The binder covered a helical surface of an AcrR family transcriptional regulator from Herbiconiux, where acidic side chains lay among methionines, valines and isoleucines. It was a nanobody (VHH), numbered here sequentially along its chain, as is the target. All structures and binding effects described below were predicted by computation, and none was measured.

Target sequence: MPIQPIARVQNDVGAELRGIALQMFAENGYAGTSLQQIADAAGYSKSSVLYHFGSKESLFDAALRPAVEQLSLFLDSIVEKLMADDRRDGFVTEFIDLLLEHRLAAHIIINQGQTLSDIVVIDEARGLIDRIGESFMVGLPTPAQRIRLGVALAGAAYVMVASRPSVAEIEDVDEVREALIDVVTELITPLTR

Starting nanobody: QVQLVESGGGLVQAGGSLRLSCAASGFDLSKYASRWYRQAPGKEREWVAAIMSIGGKTYYADSVKGRFTISRDNAKNTVYLQMNSLKPEDTAVYYCNVFRPISFVIYYEYWGQGTQVTVSA

At the start, the binder's CDR2 reached one target helix at D76, V79 and E80, with framework residue W47 resting on the target's M83. All three CDRs met the target's stretch from D130 to V138, and CDR3 extended to its I147 and G150. Each variant was compared with the parent sequence, the best design up to that point.

## Variant 1: I102Y

I102Y placed an aromatic ring at a CDR3 position where isoleucine had no steady target contact. The variant was a poorer predicted binder. It could not be placed on the target with confidence, and the contacts did not explain why.

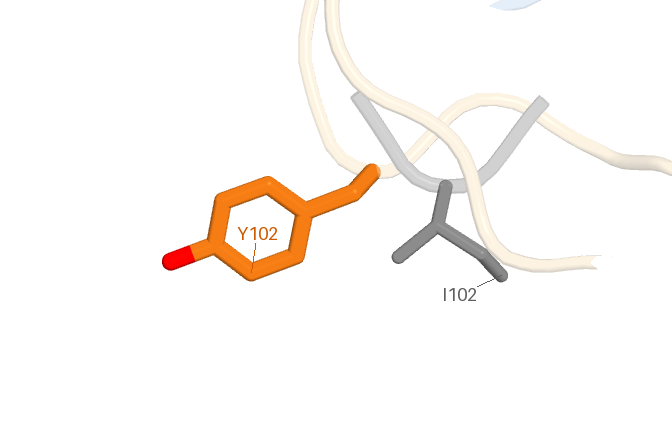
The I102Y site, with no target residue close enough to draw; close-ups show old side chains in gray, new ones in orange and target residues in blue. These views use one predicted model apiece and draw its polar contacts as dashes; the text follows the consensus of the predictions, so the two can differ.

## Variant 2: K57N+V105K

In CDR2, K57 had formed a salt bridge with the target's D76, while V105 in CDR3 lay against the target's I147. With K57N+V105K, the modelled interaction got weaker, and no reliable pose emerged. Losing a charge pair or putting a charge beside a hydrophobic residue could each have been responsible.

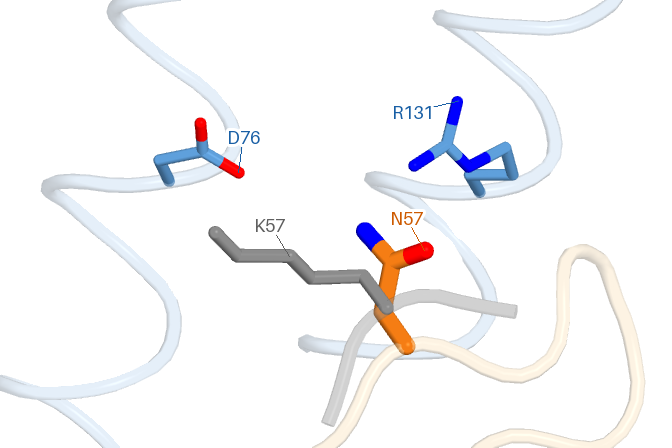
K57N with target residues D76 and R131.

## Variant 3: Y59S+P101A

Y59S+P101A shrank two side chains. Y59 in CDR2 had hydrogen-bonded to the target's D76 and R131 and covered its V79 and E80; P101 in CDR3 had touched its G133, E134 and M137. The pair was expected to hurt, and the pose became uncertain. Serine probably could not span the tyrosine's surface, though the two effects were not separated.

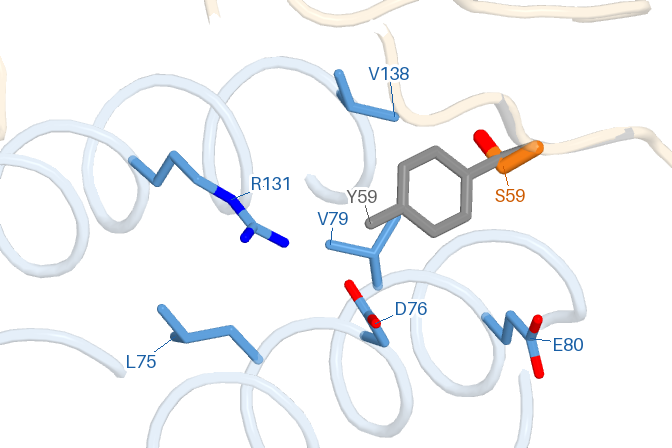
Y59S laid onto the earlier pose, with target residues including D76, V79, E80 and R131.

## Variant 4: G55D+I102Y+S103G+F104I

Of the residues replaced in G55D+I102Y+S103G+F104I, only F104 in CDR3 had steady contacts, with the target's F136 and G150. This variant was superior by the score and became the parent sequence.

D55 in CDR2 formed a salt bridge with the target's R131, I104 kept the F136 contact, and Y102 and G103 had no steady partner. The charge pair or a more pliable CDR3 may have helped, but neither was isolated. I102Y, unfavorable alone, was tolerated in this company.

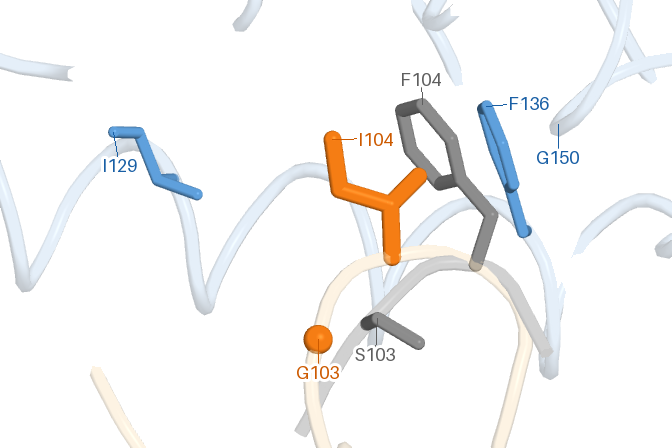
F104I and S103G, with the old binder laid onto the new pose, near target residues I129, F136 and G150.

## Variant 5: P101A

P101A was next made alone, replacing a proline that now sat against the target's G133 and E134. The modelled interaction got stronger, and the edit was kept. Alanine held both contacts, the binder's F99 gained one with the target's V138, and the G103 backbone hydrogen-bonded to the target's D130. Removing the proline ring probably let the loop settle. In hindsight, this cast suspicion on Y59S in variant 3, although the parent differed.

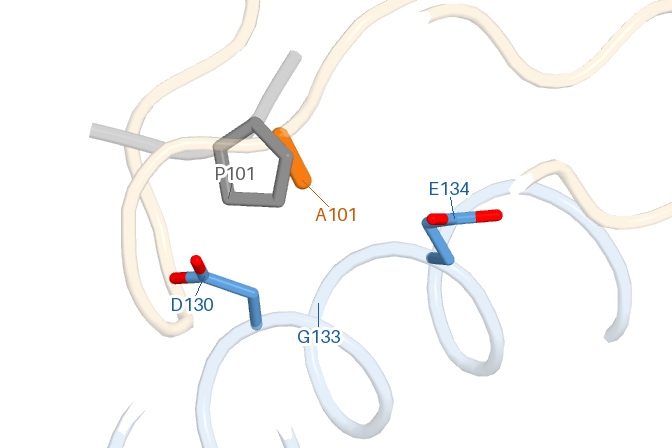
P101A with target residues D130, G133 and E134.

## Variant 6: K31G+Y32K

K31G+Y32K altered two CDR1 residues that had no steady hold on the target. The result was more likely to bind, by the model, and both edits were carried forward. Neither new residue gained a partner, and the binder lost contacts from I54 to the target's R131 and from Y107 to its R146, so the interface offered no clear explanation.

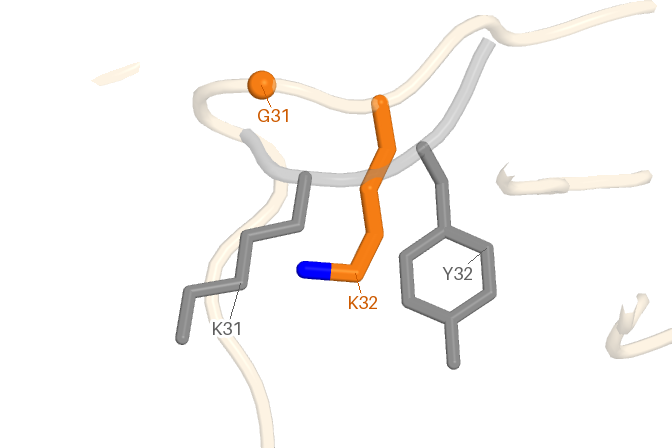
K31G and Y32K, with no target residue near enough to draw.

## Variant 7: S53G+E109D

S53 in CDR2 had hydrogen-bonded to the target's E134 through both backbone and side chain, whereas E109 in CDR3 only grazed the target's M137. S53G+E109D gave a far poorer predicted binder with no dependable pose. Loss of the serine hydroxyl, a good donor for a carboxylate, was the likelier cause, though it was not tested alone.

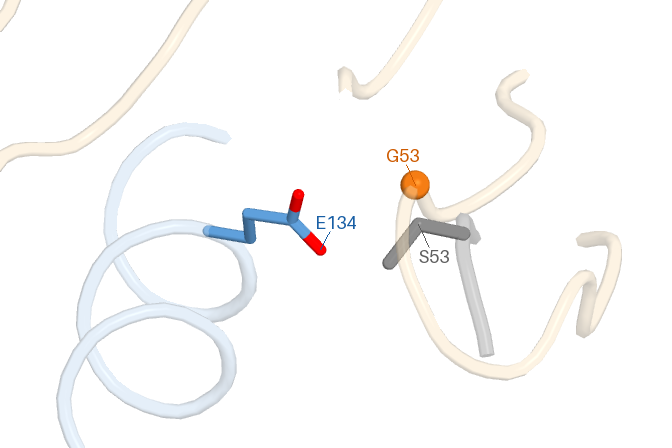
S53G with target residue E134.

## Variant 8: M52R+Y107E

M52R+Y107E introduced two charges. M52 in CDR2 had nestled among the target's V79, E134, S135 and V138, and Y107 in CDR3 had lain on its M137. The modelled interaction got much weaker, leaving the binder's placement unresolved. Both sites were partly hydrophobic, so shielding either new charge from water may have been costly.

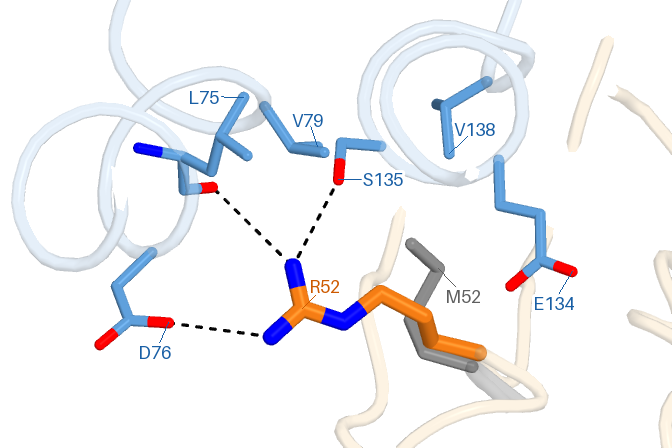
M52R with target residues including V79, E134, S135 and V138.

## Variant 9: Y59F+Y102M+G103H+I104F

Y59F+Y102M+G103H+I104F changed one CDR2 residue and the CDR3 tip. Y59 had covered the target's V79, E80, M83 and V138. Y102 had brushed its D130, G103 had bonded to that aspartate, and I104 had touched its I132 and F136. The set was expected to hurt greatly, and no trustworthy pose was found. Added bulk at 103 and 104 may have crowded the tip, but blame could not be assigned.

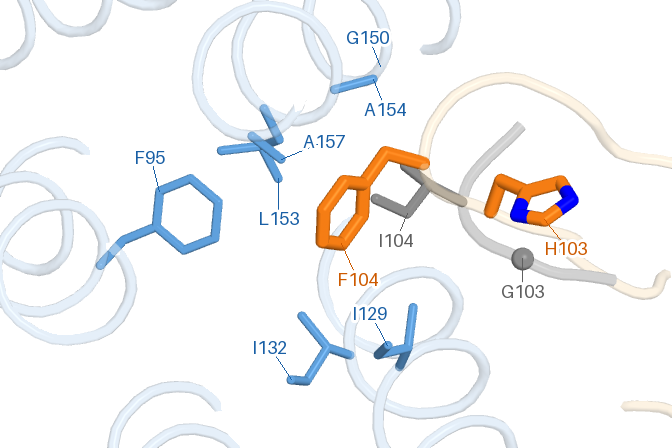
I104F and G103H with target residues including I129, I132, G150 and A154.

## Variant 10: I54V+Y108T

Neither residue replaced in I54V+Y108T, in CDR2 and CDR3 respectively, had a steady target contact by this stage. The variant was a better predicted binder and became the parent sequence. V54 settled against the target's R131, T108 made no steady contact, and the binder's I104 traded the target's F136 for G150. Valine may have fitted better beside the arginine, but the credit belonged to the pair.

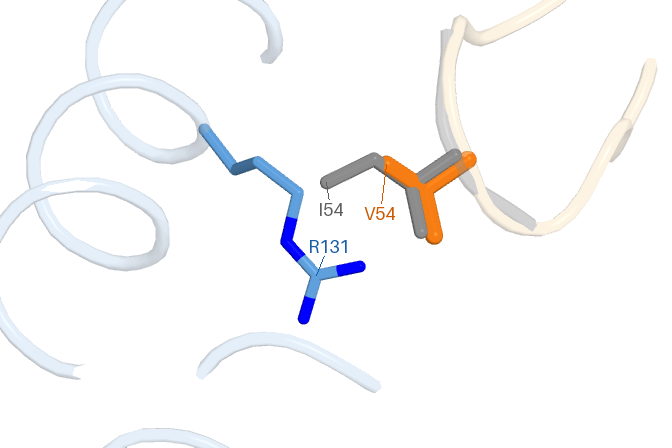
I54V with target residue R131.

## Variant 11: V54G

V54G removed the side chain that leaned on the target's R131. Predicted binding was essentially unchanged, and the parent sequence stayed. Glycine merely skimmed the target's E134, which suggested that the valine's contact contributed little.

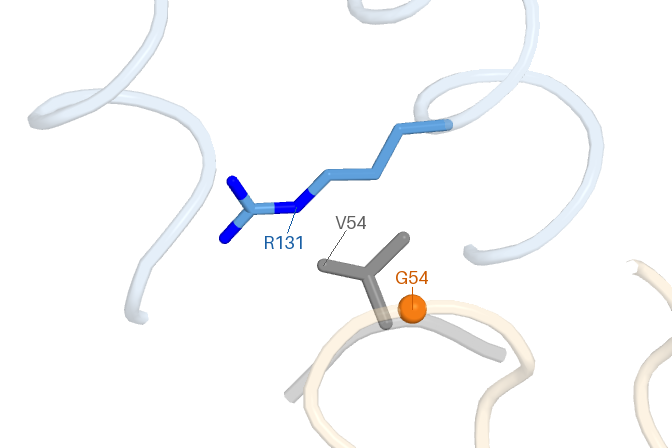
V54G with target residue R131.

## Variant 12: Y102Q+G103V

Y102Q+G103V changed the two CDR3 residues at the target's D130, which Y102 had lightly touched and the G103 backbone had hydrogen-bonded. By the model, this variant was far less likely to bind. The pose shifted, Q102 had no steady partner, and V103 only brushed the target's F136. A branched side chain may have disfavored the turn that glycine allowed.

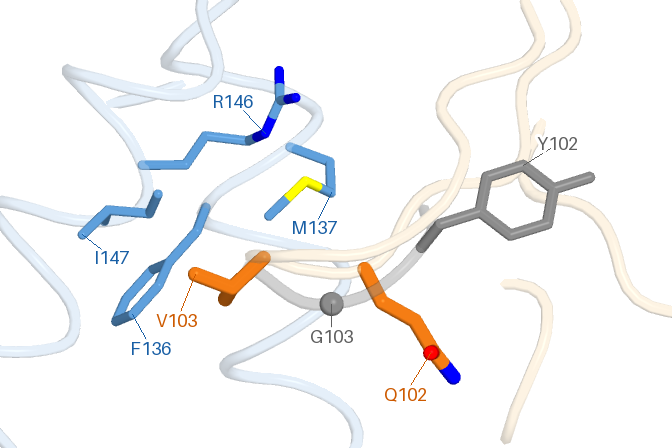
G103V and Y102Q, with the old binder laid onto the new pose, near target residues F136, M137, R146 and I147.

## Variant 13: V54I+Y59W+A101S+Y102W

V54I+Y59W+A101S+Y102W enlarged four residues. On the target, V54 had touched R131; Y59 had covered V79, E80, M83 and V138; A101 had met G133 and E134; and Y102 had grazed D130. The variant was markedly inferior by the score.

Most contacts survived, and S101 even added a hydrogen bond to the target's E134 backbone. However, W59 lost the target's M83, and I104 moved from its I132 to F136. The larger residues may have fitted less well, but the contacts hardly explained so large a drop.

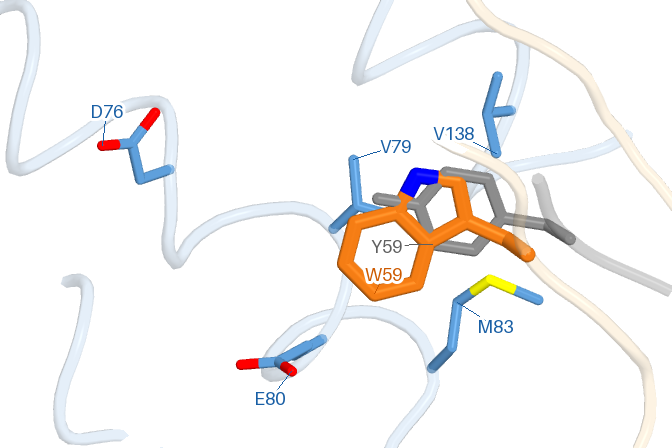
Y59W with target residues D76, V79, E80, M83 and V138.

## Variant 14: A33Y+M52E

A33 in CDR1 and M52 in CDR2 had both pressed on the target's E134, with M52 also reaching its V138. A33Y+M52E made the modelled interaction far weaker, and the binder had no convincing placement. Tyrosine may have been too large, while glutamate probably suited neither the neighboring acid nor the valine.

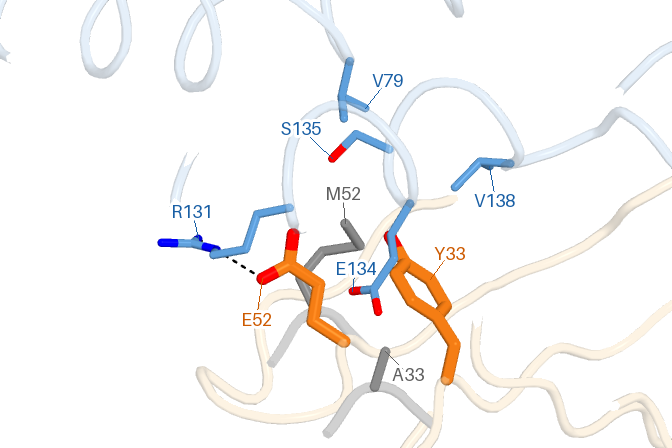
M52E and A33Y with target residues including E134, S135 and V138.

## Variant 15: G103S

G103S restored the starting serine at the CDR3 position whose backbone bonded to the target's D130. This single edit was expected to hurt severely. The bond disappeared, S103 scarcely reached the target's G133, and the binder's I104 left the target's I132 for F136, R146 and I147. The remodelled loop apparently depended on glycine's backbone freedom or small size, consistent with the histidine and valine variants.

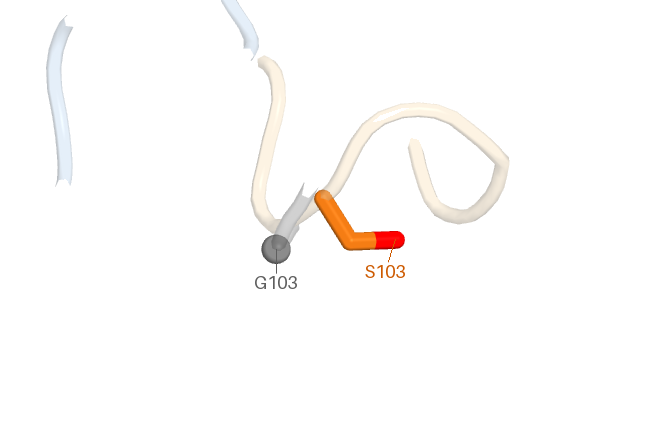
G103S, with the old binder laid onto the new pose and no target residue close enough to draw.

## Variant 16: V105I+Y107T

In CDR3, V105 had rested on the target's I147, while Y107 lay over its G133 and M137 and hydrogen-bonded to the G133 backbone. V105I+Y107T produced a much poorer predicted binder. Neither replacement kept a steady contact, and the binder's D62 came near the target's like-charged D85. Threonine probably lacked the ring's reach, though the isoleucine may also have contributed.

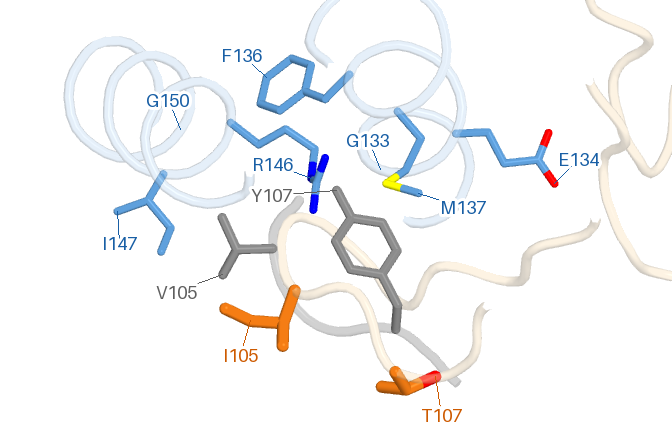
Y107T and V105I with target residues including G133, M137 and I147.

## Variant 17: R35H+S53Y

R35H+S53Y replaced two hydrogen-bonding residues: R35 in CDR1 had engaged the target's M137 backbone, and S53 its E134. The variant was far inferior by the score. The pose moved, H35 had no steady partner, and Y53 kept only the backbone bond to E134. A new salt bridge from the binder's E109 to the target's R146 did not compensate. Histidine was probably too short, and tyrosine too long, to preserve the side-chain bonds.

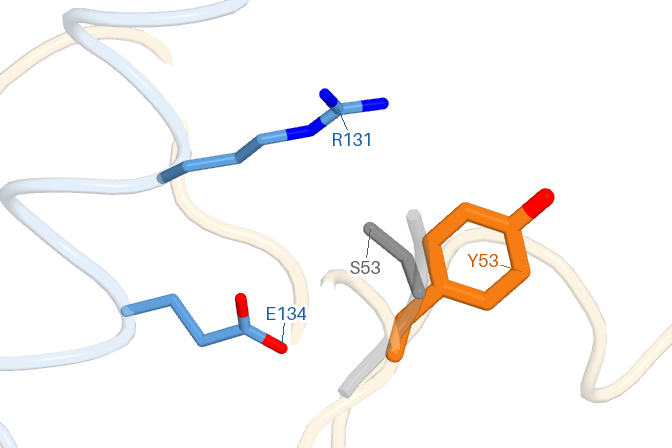
S53Y with target residues R131 and E134.

## Variant 18: Y59K

Y59K exchanged the ring covering the target's V79, E80, M83 and V138 for a flexible, charged chain. The model judged it less likely to bind. In a displaced pose, K59 still touched the target's M83, bonded to its L82 backbone and paired with its D86, but also approached its positive R88. These polar contacts apparently could not replace the ring's broad packing.

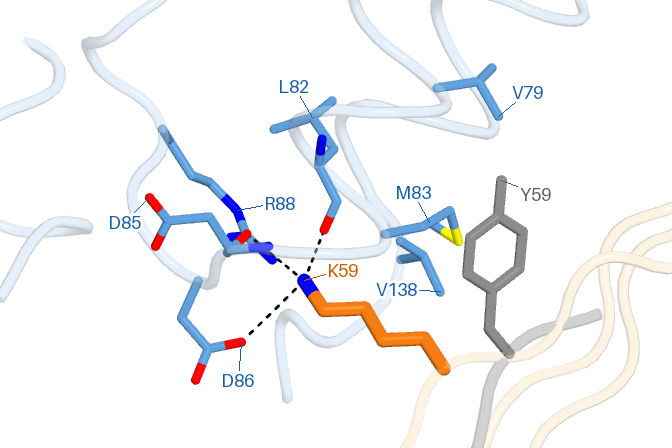
Y59K with target residues including V79, L82, M83, D86 and R88.

## What the predictions favored

The best design overall was variant 10, a far better predicted binder than the start, with a confidently modelled interface. It carried K31G+Y32K+I54V+G55D+P101A+I102Y+S103G+F104I+Y108T.

Final nanobody: QVQLVESGGGLVQAGGSLRLSCAASGFDLSGKASRWYRQAPGKEREWVAAIMSVDGKTYYADSVKGRFTISRDNAKNTVYLQMNSLKPEDTAVYYCNVFRAYGIVIYTEYWGQGTQVTVSA

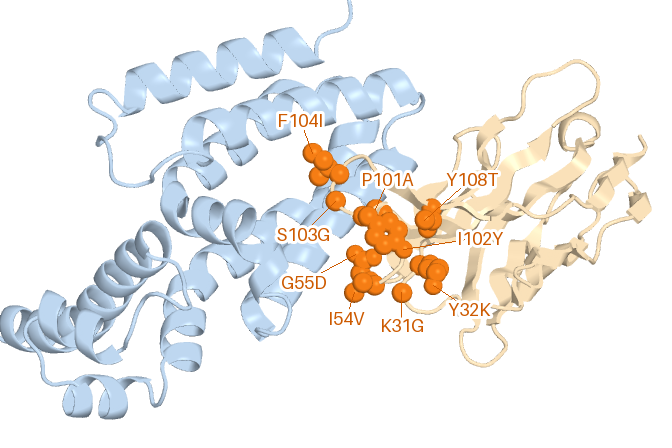
The final complex, with the target in pale blue, the binder in pale orange and side chains that differ from the start as orange spheres.

The predictions favored a binder that enclosed the target's E134, M137 and V138. Small A33, the hydroxyl of S53 and uncharged M52 surrounded the glutamate. R35 reached the M137 backbone, F99 and Y107 covered its side chain, and A50 helped cover V138. On the target's other helix, binder residues Y59 and W47 supplied aromatic cover for M83, and K57 bonded to the D76 backbone. Support for many of these came only from combined edits or modelled contacts.

The clearest preferences, from single edits, were tyrosine over lysine at binder position 59, alanine over proline at 101 and glycine over serine at 103. Aliphatic I104 and V105 met the target's I132, G150 and I147, while position 54 tolerated losing its side chain. The predictions argued against charges at binder positions 52, 59, 105 and 107, extra bulk at 33, 53 and 103, and trading close packing for a new salt bridge.